Mutational analysis of a minibinder against a bacterial ATP synthase gamma chain

The target is the gamma chain of a bacterial sodium-ion-specific ATP synthase.

Target sequence: MKHPLLDKRQVKSALYIVVSADRGLAGGYNSGIIRLAEKKIKDDNLDAKIIAVGGKAREYFKKRNYNVVGEYVGITEEPLFSDARSIGNLALELYKKGEVDEINIVYTVFLGTISQEARILRLLPSSEVKPESGNKRTVTEFEPSAEDVLSFLIPKYIQSSIYGALIEASSSEQAARRVAMEAATDNAEEMIDELQISYNRARQAAITMEITEIVSGADALK

Starting binder: MTIKERVDRIIELQAANDPEIARVYAQPGAKETDAEFLNTYSDERLEHLERTLLIMKRIKDAQ

Predicted complex (target, then binder):
Amino acid sequence: MKHPLLDKRQVKSALYIVVSADRGLAGGYNSGIIRLAEKKIKDDNLDAKIIAVGGKAREYFKKRNYNVVGEYVGITEEPLFSDARSIGNLALELYKKGEVDEINIVYTVFLGTISQEARILRLLPSSEVKPESGNKRTVTEFEPSAEDVLSFLIPKYIQSSIYGALIEASSSEQAARRVAMEAATDNAEEMIDELQISYNRARQAAITMEITEIVSGADALK
Amino acid sequence: MTIKERVDRIIELQAANDPEIARVYAQPGAKETDAEFLNTYSDERLEHLERTLLIMKRIKDAQ
């Protein structure tokens, strides 16, 4: 199978989409994600390009002279699908041009109202490595239309995956901020209930806006 | 849940969420091509994608 988005390539440069908050007062949320991202960048020891999502990531990485190639600020509390599409299109353009060999998103996974975890998800290349076992492997039939199908579908998957990460990160940011504020007021049990309600509302709000964009082919944002 | 079951569900959700994808899937071999590609994803990547597509489906259904 041969496709520009599927081709094996030597990794010399990597893209890191780092999702932080726009504002502080979210406890360890911003420092946790920034620390994970910077550790990954240093451990990989590649030519690093960064898309900073949220003002805190932008501030941190630009001040330290990292190669910030894109900035998305003011979006993290209510991310739109159009935001994810814009980020995804930039990431894919860099990948297709060979300016990056890997696309990673670093975001905080929402596991629940009291449980969030910073993680790194590789979006491209896929994690396919089919081990040769010495047994017969499946013969892959090349279809003339496979390139066209995947050229259409892969960007959709990347955009969707970024969108999901932005929604989870938004929920995690809001949960962390509420917990940090409630630590001073000592009303954690009722706050946990309110955060679950807020998460459901944020998810429903993003849902409503994105159906409009999906159906219309979308101009929800200019 | 098996990897195959999750991949089949992702394909179903894609078609439900996006009429253009549904039209692409009507072409012979298109679903199989996509399934082959999705099988290159890790379990974590597939779970993330499925969660995201379920959220998008709920959005669409709430309209």

All structures and binding effects described here are computed rather than measured, and may be mistaken.

The first mutant combines Q14D, T40N and D61M. In the starting binder, the initial baseline, Gln14 rests against target Tyr157, Thr40 hydrogen-bonds to target Ser126 and Ser127, and Asp61 has no lasting contact. Given these mutations, the binder is expected to fall far short of the baseline. No reliable pose emerges, so the cause is uncertain, although a charge beside the tyrosine ring may be unfavorable.

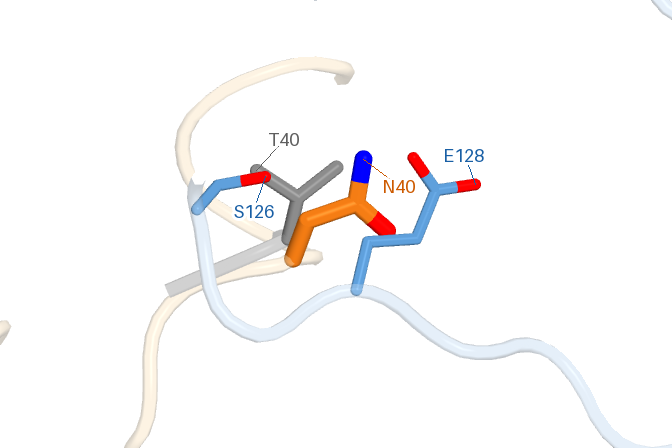
T40N near target Ser126 and Glu128, with the old side chain in gray, the new in orange and target residues in blue. Here and below, any dashes link polar atoms that lie close in one sampled model; the text goes by what most predictions agree on, which may be fewer bonds.

The next mutant carries Q14A, Y25S and R45D. Binder Gln14 and Tyr25 both engage target Tyr157, while Arg45 lies across target Leu121 and Leu123 and hydrogen-bonds to Ser161. The prediction is a large reduction in binding. The complex cannot be placed with confidence. All three side chains become shorter, and aspartate is probably a poor cover for leucines.

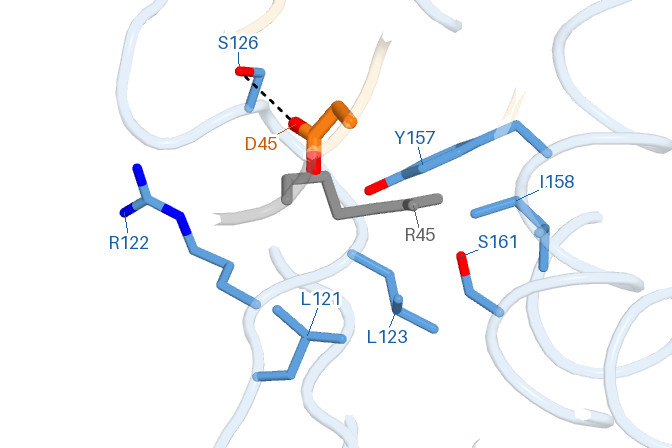
R45D with target Leu121, Leu123 and Ser161.

E20I and A30N alter binder residues that touch target Phe152 and Val149, respectively. Swapping them in is predicted to leave a much weaker binder. Again no pose is dependable. Asparagine may be too polar beside the valine, or the acid at position 20 may matter.

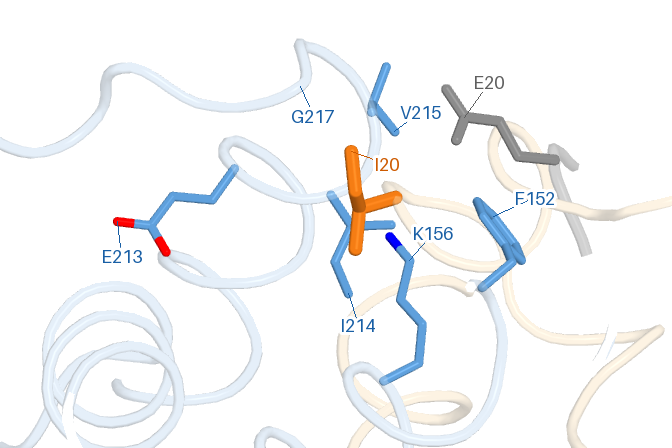
E20I beside target Phe152 and Lys156.

T33I, H48W and L54A follow. Binder Thr33 contacts target Ala146 and Leu150, and Leu54 has no stable partner. His48 sits against target Leu121, Ser161, Gly164 and Ala165, hydrogen-bonding to Tyr107 and the Ser161 backbone. Against the baseline, the predicted advantage goes to the mutant, which becomes the new baseline. Ile33 additionally reaches target Val149, while Trp48 keeps the packing and trades the histidine's hydrogen bonds for one to target Glu168. Greater nonpolar burial may explain the gain, but no single mutation can be credited.

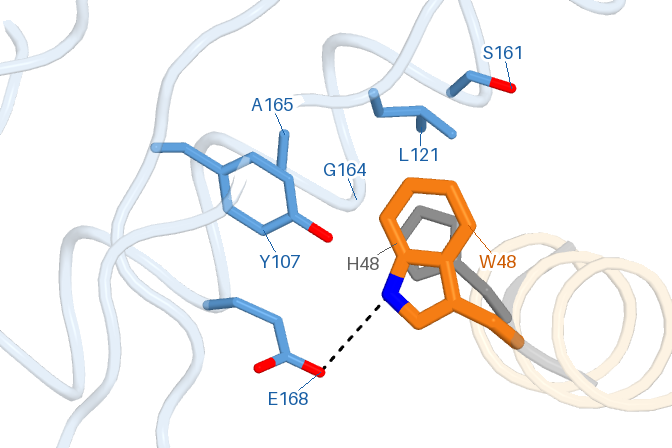
H48W among target Tyr107, Leu121, Ser161, Gly164, Ala165 and Glu168.

V7I changes a binder position with no persistent contact, and I21V shortens a side chain lying on target Phe152, Leu153 and Lys156. With this pair, the mutant is expected to bind less well than the baseline. Ile7 stays off the interface and Val21 loses Phe152, so thinner packing is a possible cause in this background.

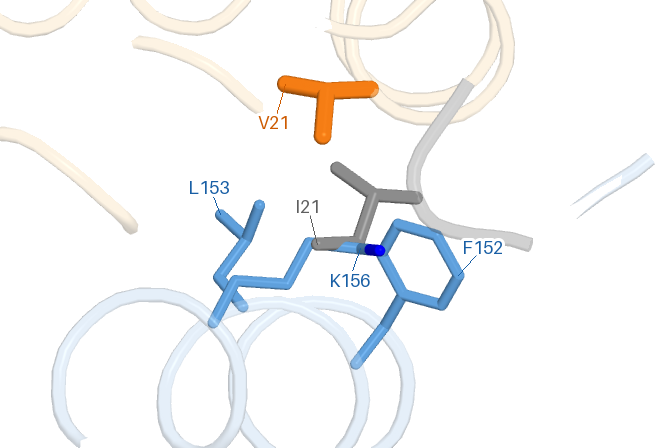
I21V with target Phe152, Leu153 and Lys156.

Q14N shortens the binder amide that rests on target Tyr157, and Q27R changes a loop residue without a steady partner. The calculation indicates greatly reduced binding. No credible pose results. Asparagine may lack the reach of glutamine, though the added arginine could also contribute.

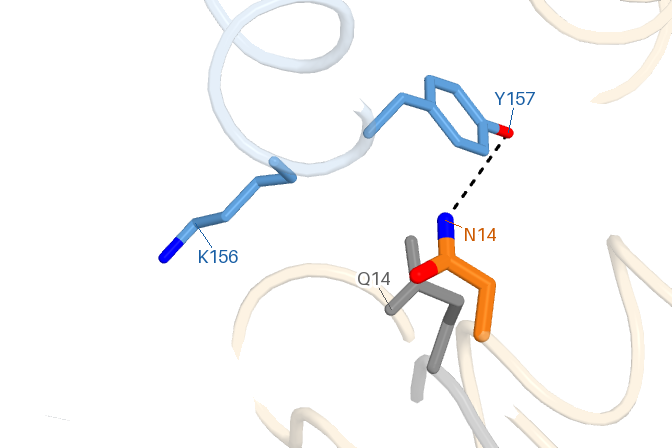
Q14N near target Lys156 and Tyr157.

Y25I, W48T and R51E are tested together. Binder Tyr25 now lies on target Leu153, Trp48 covers the site around target Gly164, and both Trp48 and Arg51 bond to target Glu168. These substitutions are predicted to make the binder far weaker. The pose is unresolved, but two rings are removed and a salt bridge becomes a pairing of like charges, any of which could be costly.

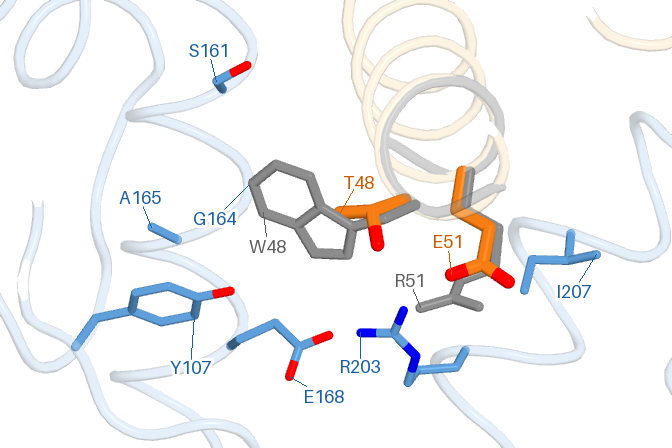
W48T and R51E with target Tyr107, Ser161, Gly164 and Glu168.

D8K and E20R reverse two binder charges; Asp8 has no regular contact and Glu20 leans on target Phe152. In predicted binding, the baseline holds a wide advantage. The mutant has no trustworthy pose. Both replacements of Glu20 remove an acid near target Lys156, which may indicate a preference for negative charge there.

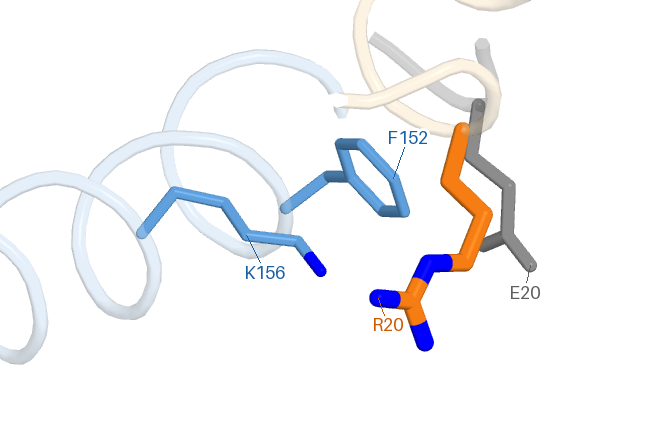
E20R beside target Phe152 and Lys156.

Another mutant joins Q14Y, V24R and W48H. Binder Gln14 touches target Tyr157, Val24 meets target Val149 and Phe152, and Trp48 packs around target Gly164 while bonding to Glu168. Given these changes, binding is expected to fall well below the baseline. The binder shifts: Tyr14 turns to target Leu153 and Ser160, Arg24 loses Val149, and His48 bonds to Tyr107 but misses Gly164 and Ala165. The bulkier residues at 14 and 24 may displace the binder.

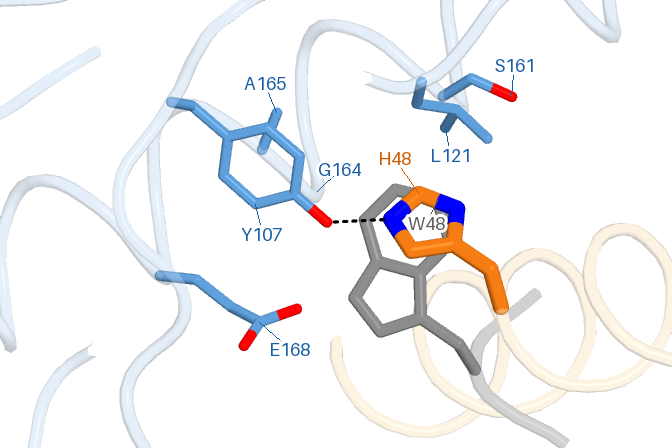
W48H with target Tyr107, Leu121, Ser161 and Gly164.

W48H is next paired with D34A. Binder Asp34 lies against target Leu153 and Tyr157 and hydrogen-bonds to the latter, while Trp48 occupies the site beside target Glu168. The prediction is greatly enhanced binding, and both mutations are carried forward. Ala34 only grazes its neighbors, and binder Tyr25 now bonds to Tyr157. His48 recovers its original packing and its bonds to target Tyr107 and the Ser161 backbone. Removing a carboxylate from a largely nonpolar surface plausibly saves the cost of stripping away its water, although the histidine may share the credit.

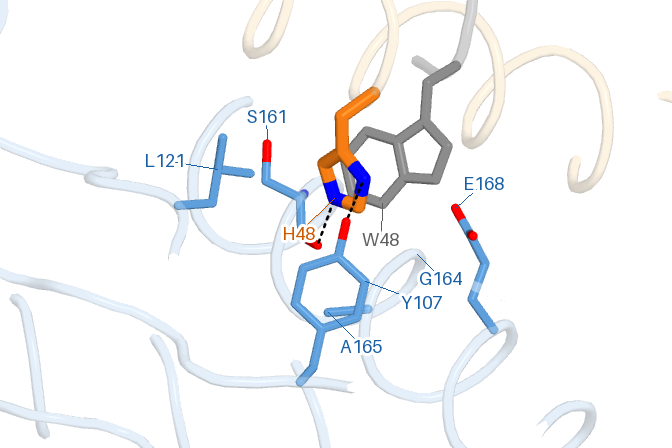
W48H amid target Tyr107, Leu121, Ser161, Gly164 and Ala165.

Y25F and Y41F each remove a hydroxyl. Binder Tyr25 contacts target Leu153 and bonds to Tyr157, and Tyr41 rests on target Ser126. Swapping in phenylalanines is predicted to leave an about equally good binder, so the baseline stands. Both rings keep their packing, and binder Gln14 takes up a hydrogen bond to Tyr157, perhaps compensating for the one lost.

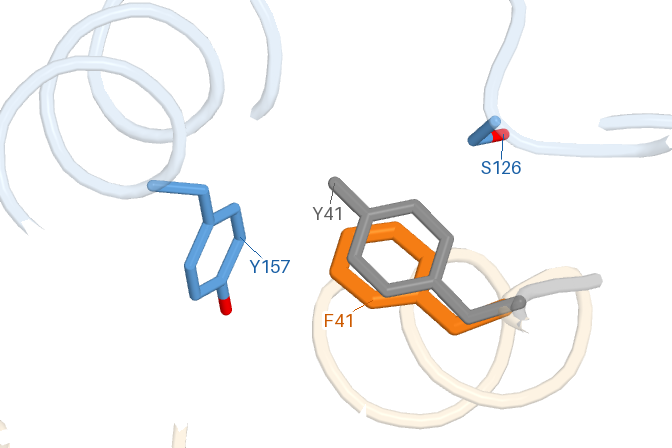
Y41F near target Ser126 and Tyr157.

Y41F, at the ring touching target Ser126, is then combined with Q27R, at a loop residue now touching target Pro144. The predicted comparison with the baseline is roughly a tie, and neither mutation is kept. Arg27 loses the proline, while Phe41 also reaches target Tyr157. This tolerance of Q27R suggests that Q14N was the more harmful partner earlier, although the backgrounds differ.

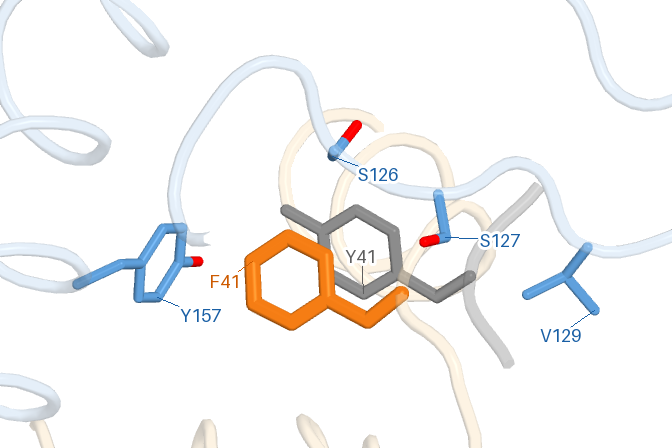
Y41F with target Ser126, Ser127 and Tyr157.

L53V and I55L affect binder residues that only brush target Ser160 and Ile167, respectively. With them, the mutant is expected to roughly equal the baseline, which is retained. Val53 withdraws and Leu55 settles against Ile167. These conservative changes probably lie too near the edge of the interface to matter much.

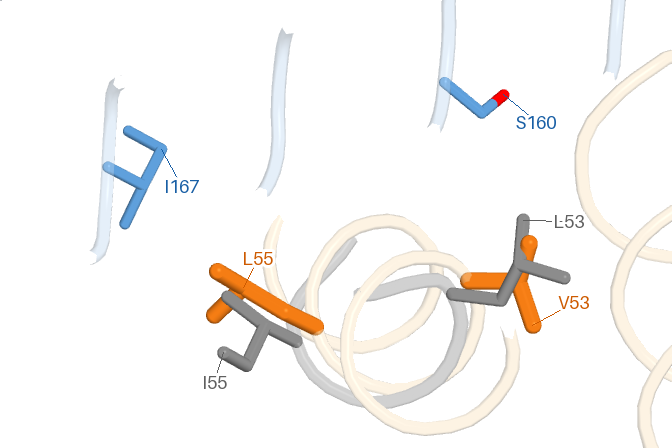
I55L and L53V with target Ser160 and Ile167.

T40L replaces a binder residue hydrogen-bonded to target Ser126, and M56G removes a side chain packed against target Phe81 and Tyr163. The computed effect is a large loss of binding. The pose moves, with Leu40 lying on target Ser126 and Ser127 without the hydrogen bond and Gly56 losing both aromatic partners. Glycine may also destabilize its helix, but the two mutations cannot be separated.

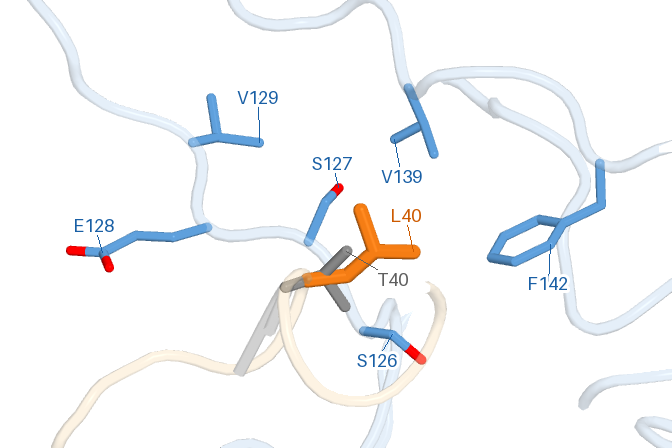
T40L near target Ser126, Ser127 and Val129.

I33T restores threonine where the binder meets target Ala146, Val149 and Leu150, and I59A trims a residue in marginal contact with target Tyr163. The exchange is predicted to leave binding about the same, and the baseline is unchanged. Thr33 gives up Val149 and Ala59 has no steady partner. The extra reach of Ile33 therefore seems dispensable here.

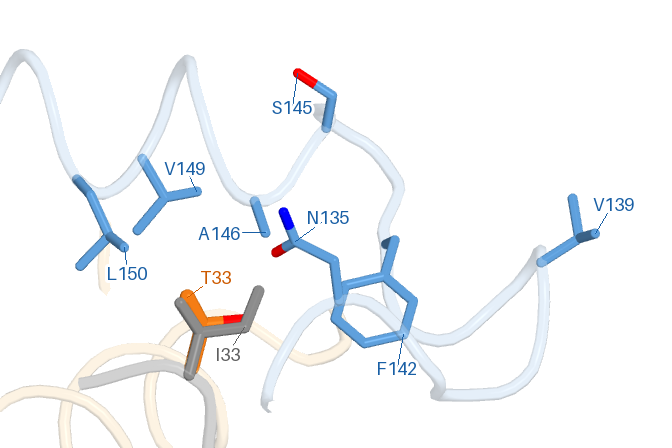
I33T with target Ala146, Val149 and Leu150.

I21V returns alongside R45Y. Binder Ile21 contacts target Phe152 and Lys156, while Arg45 spans target Leu121 and Leu123 and bonds to Ser161 and the Arg122 backbone. The predicted advantage lies with the mutant, which becomes the baseline. Val21 keeps only Phe152. Tyr45 covers both leucines and still bonds to Ser161, and binder Tyr41 gains a bond to the backbone of target Leu123. An uncharged ring with a polar tip plausibly suits this patch better than arginine. The earlier result with I21V also points toward R45Y, without proving it.

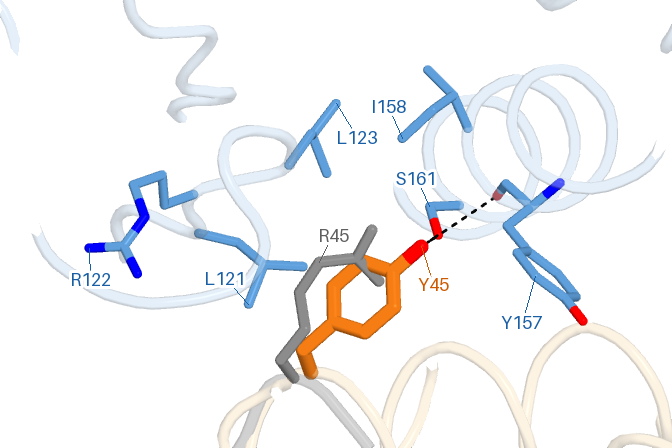
R45Y with target Leu121, Arg122, Leu123 and Ser161.

Q14M, Y25F and Y41F remove polar groups from the binder. Gln14 packs against target Tyr157, Tyr25 bonds to it, and Tyr41 bonds to the backbone of target Leu123. Given these mutations, the binder is expected to fall short of the baseline. Met14 keeps its contact, but both hydrogen bonds disappear and Phe41 leaves Leu123. The two phenylalanines were tolerated earlier, so the newer role of Tyr41 may be responsible, or methionine's inability to stand in as a hydrogen-bond partner for Tyr157.

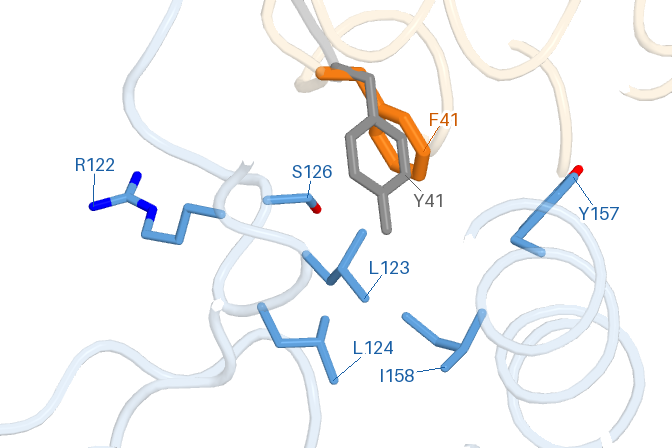
Y41F near target Leu123, Ser126 and Tyr157.

The best design overall carries I21V, T33I, D34A, R45Y and L54A, with histidine restored at position 48. It is predicted to bind far better than the starting design, through a confidently modelled interface.

Final binder: MTIKERVDRIIELQAANDPEVARVYAQPGAKEIAAEFLNTYSDEYLEHLERTLAIMKRIKDAQ

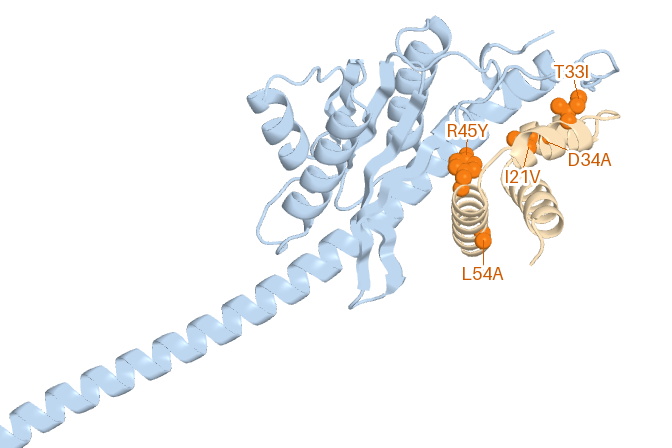
The final complex, with the target in pale blue, the binder in pale orange and side chains that differ from the start as orange spheres.

The predictions favor a binder that covers the target's helical face from Ala146 to Tyr157 with mostly uncharged side chains. Binder Phe37 lies centrally on this face, and Gln14, Tyr25, Leu38 and Leu49 join it around target Tyr157. Position 34 appears best small and neutral, while position 33 accepts isoleucine or threonine. At the target's strand residues Leu121 and Leu123, the favored groups both pack and hydrogen-bond, as binder Tyr41, Tyr45 and His48 do. Binder Thr40 supplies a hydroxyl for target Ser126, and Met56 a flexible nonpolar chain for target Phe81 and Tyr163. Salt bridges join binder Asp18 to target Lys156 and binder Arg51 to target Glu168.

The predictions disfavor replacing binder Gln14 or Glu20, placing acids at 45 or 51, putting arginine at 24, and removing the ring at 25 or 48 or the side chain at 56. Because every mutant carries several mutations, these preferences remain inferences about combinations rather than established effects of single residues.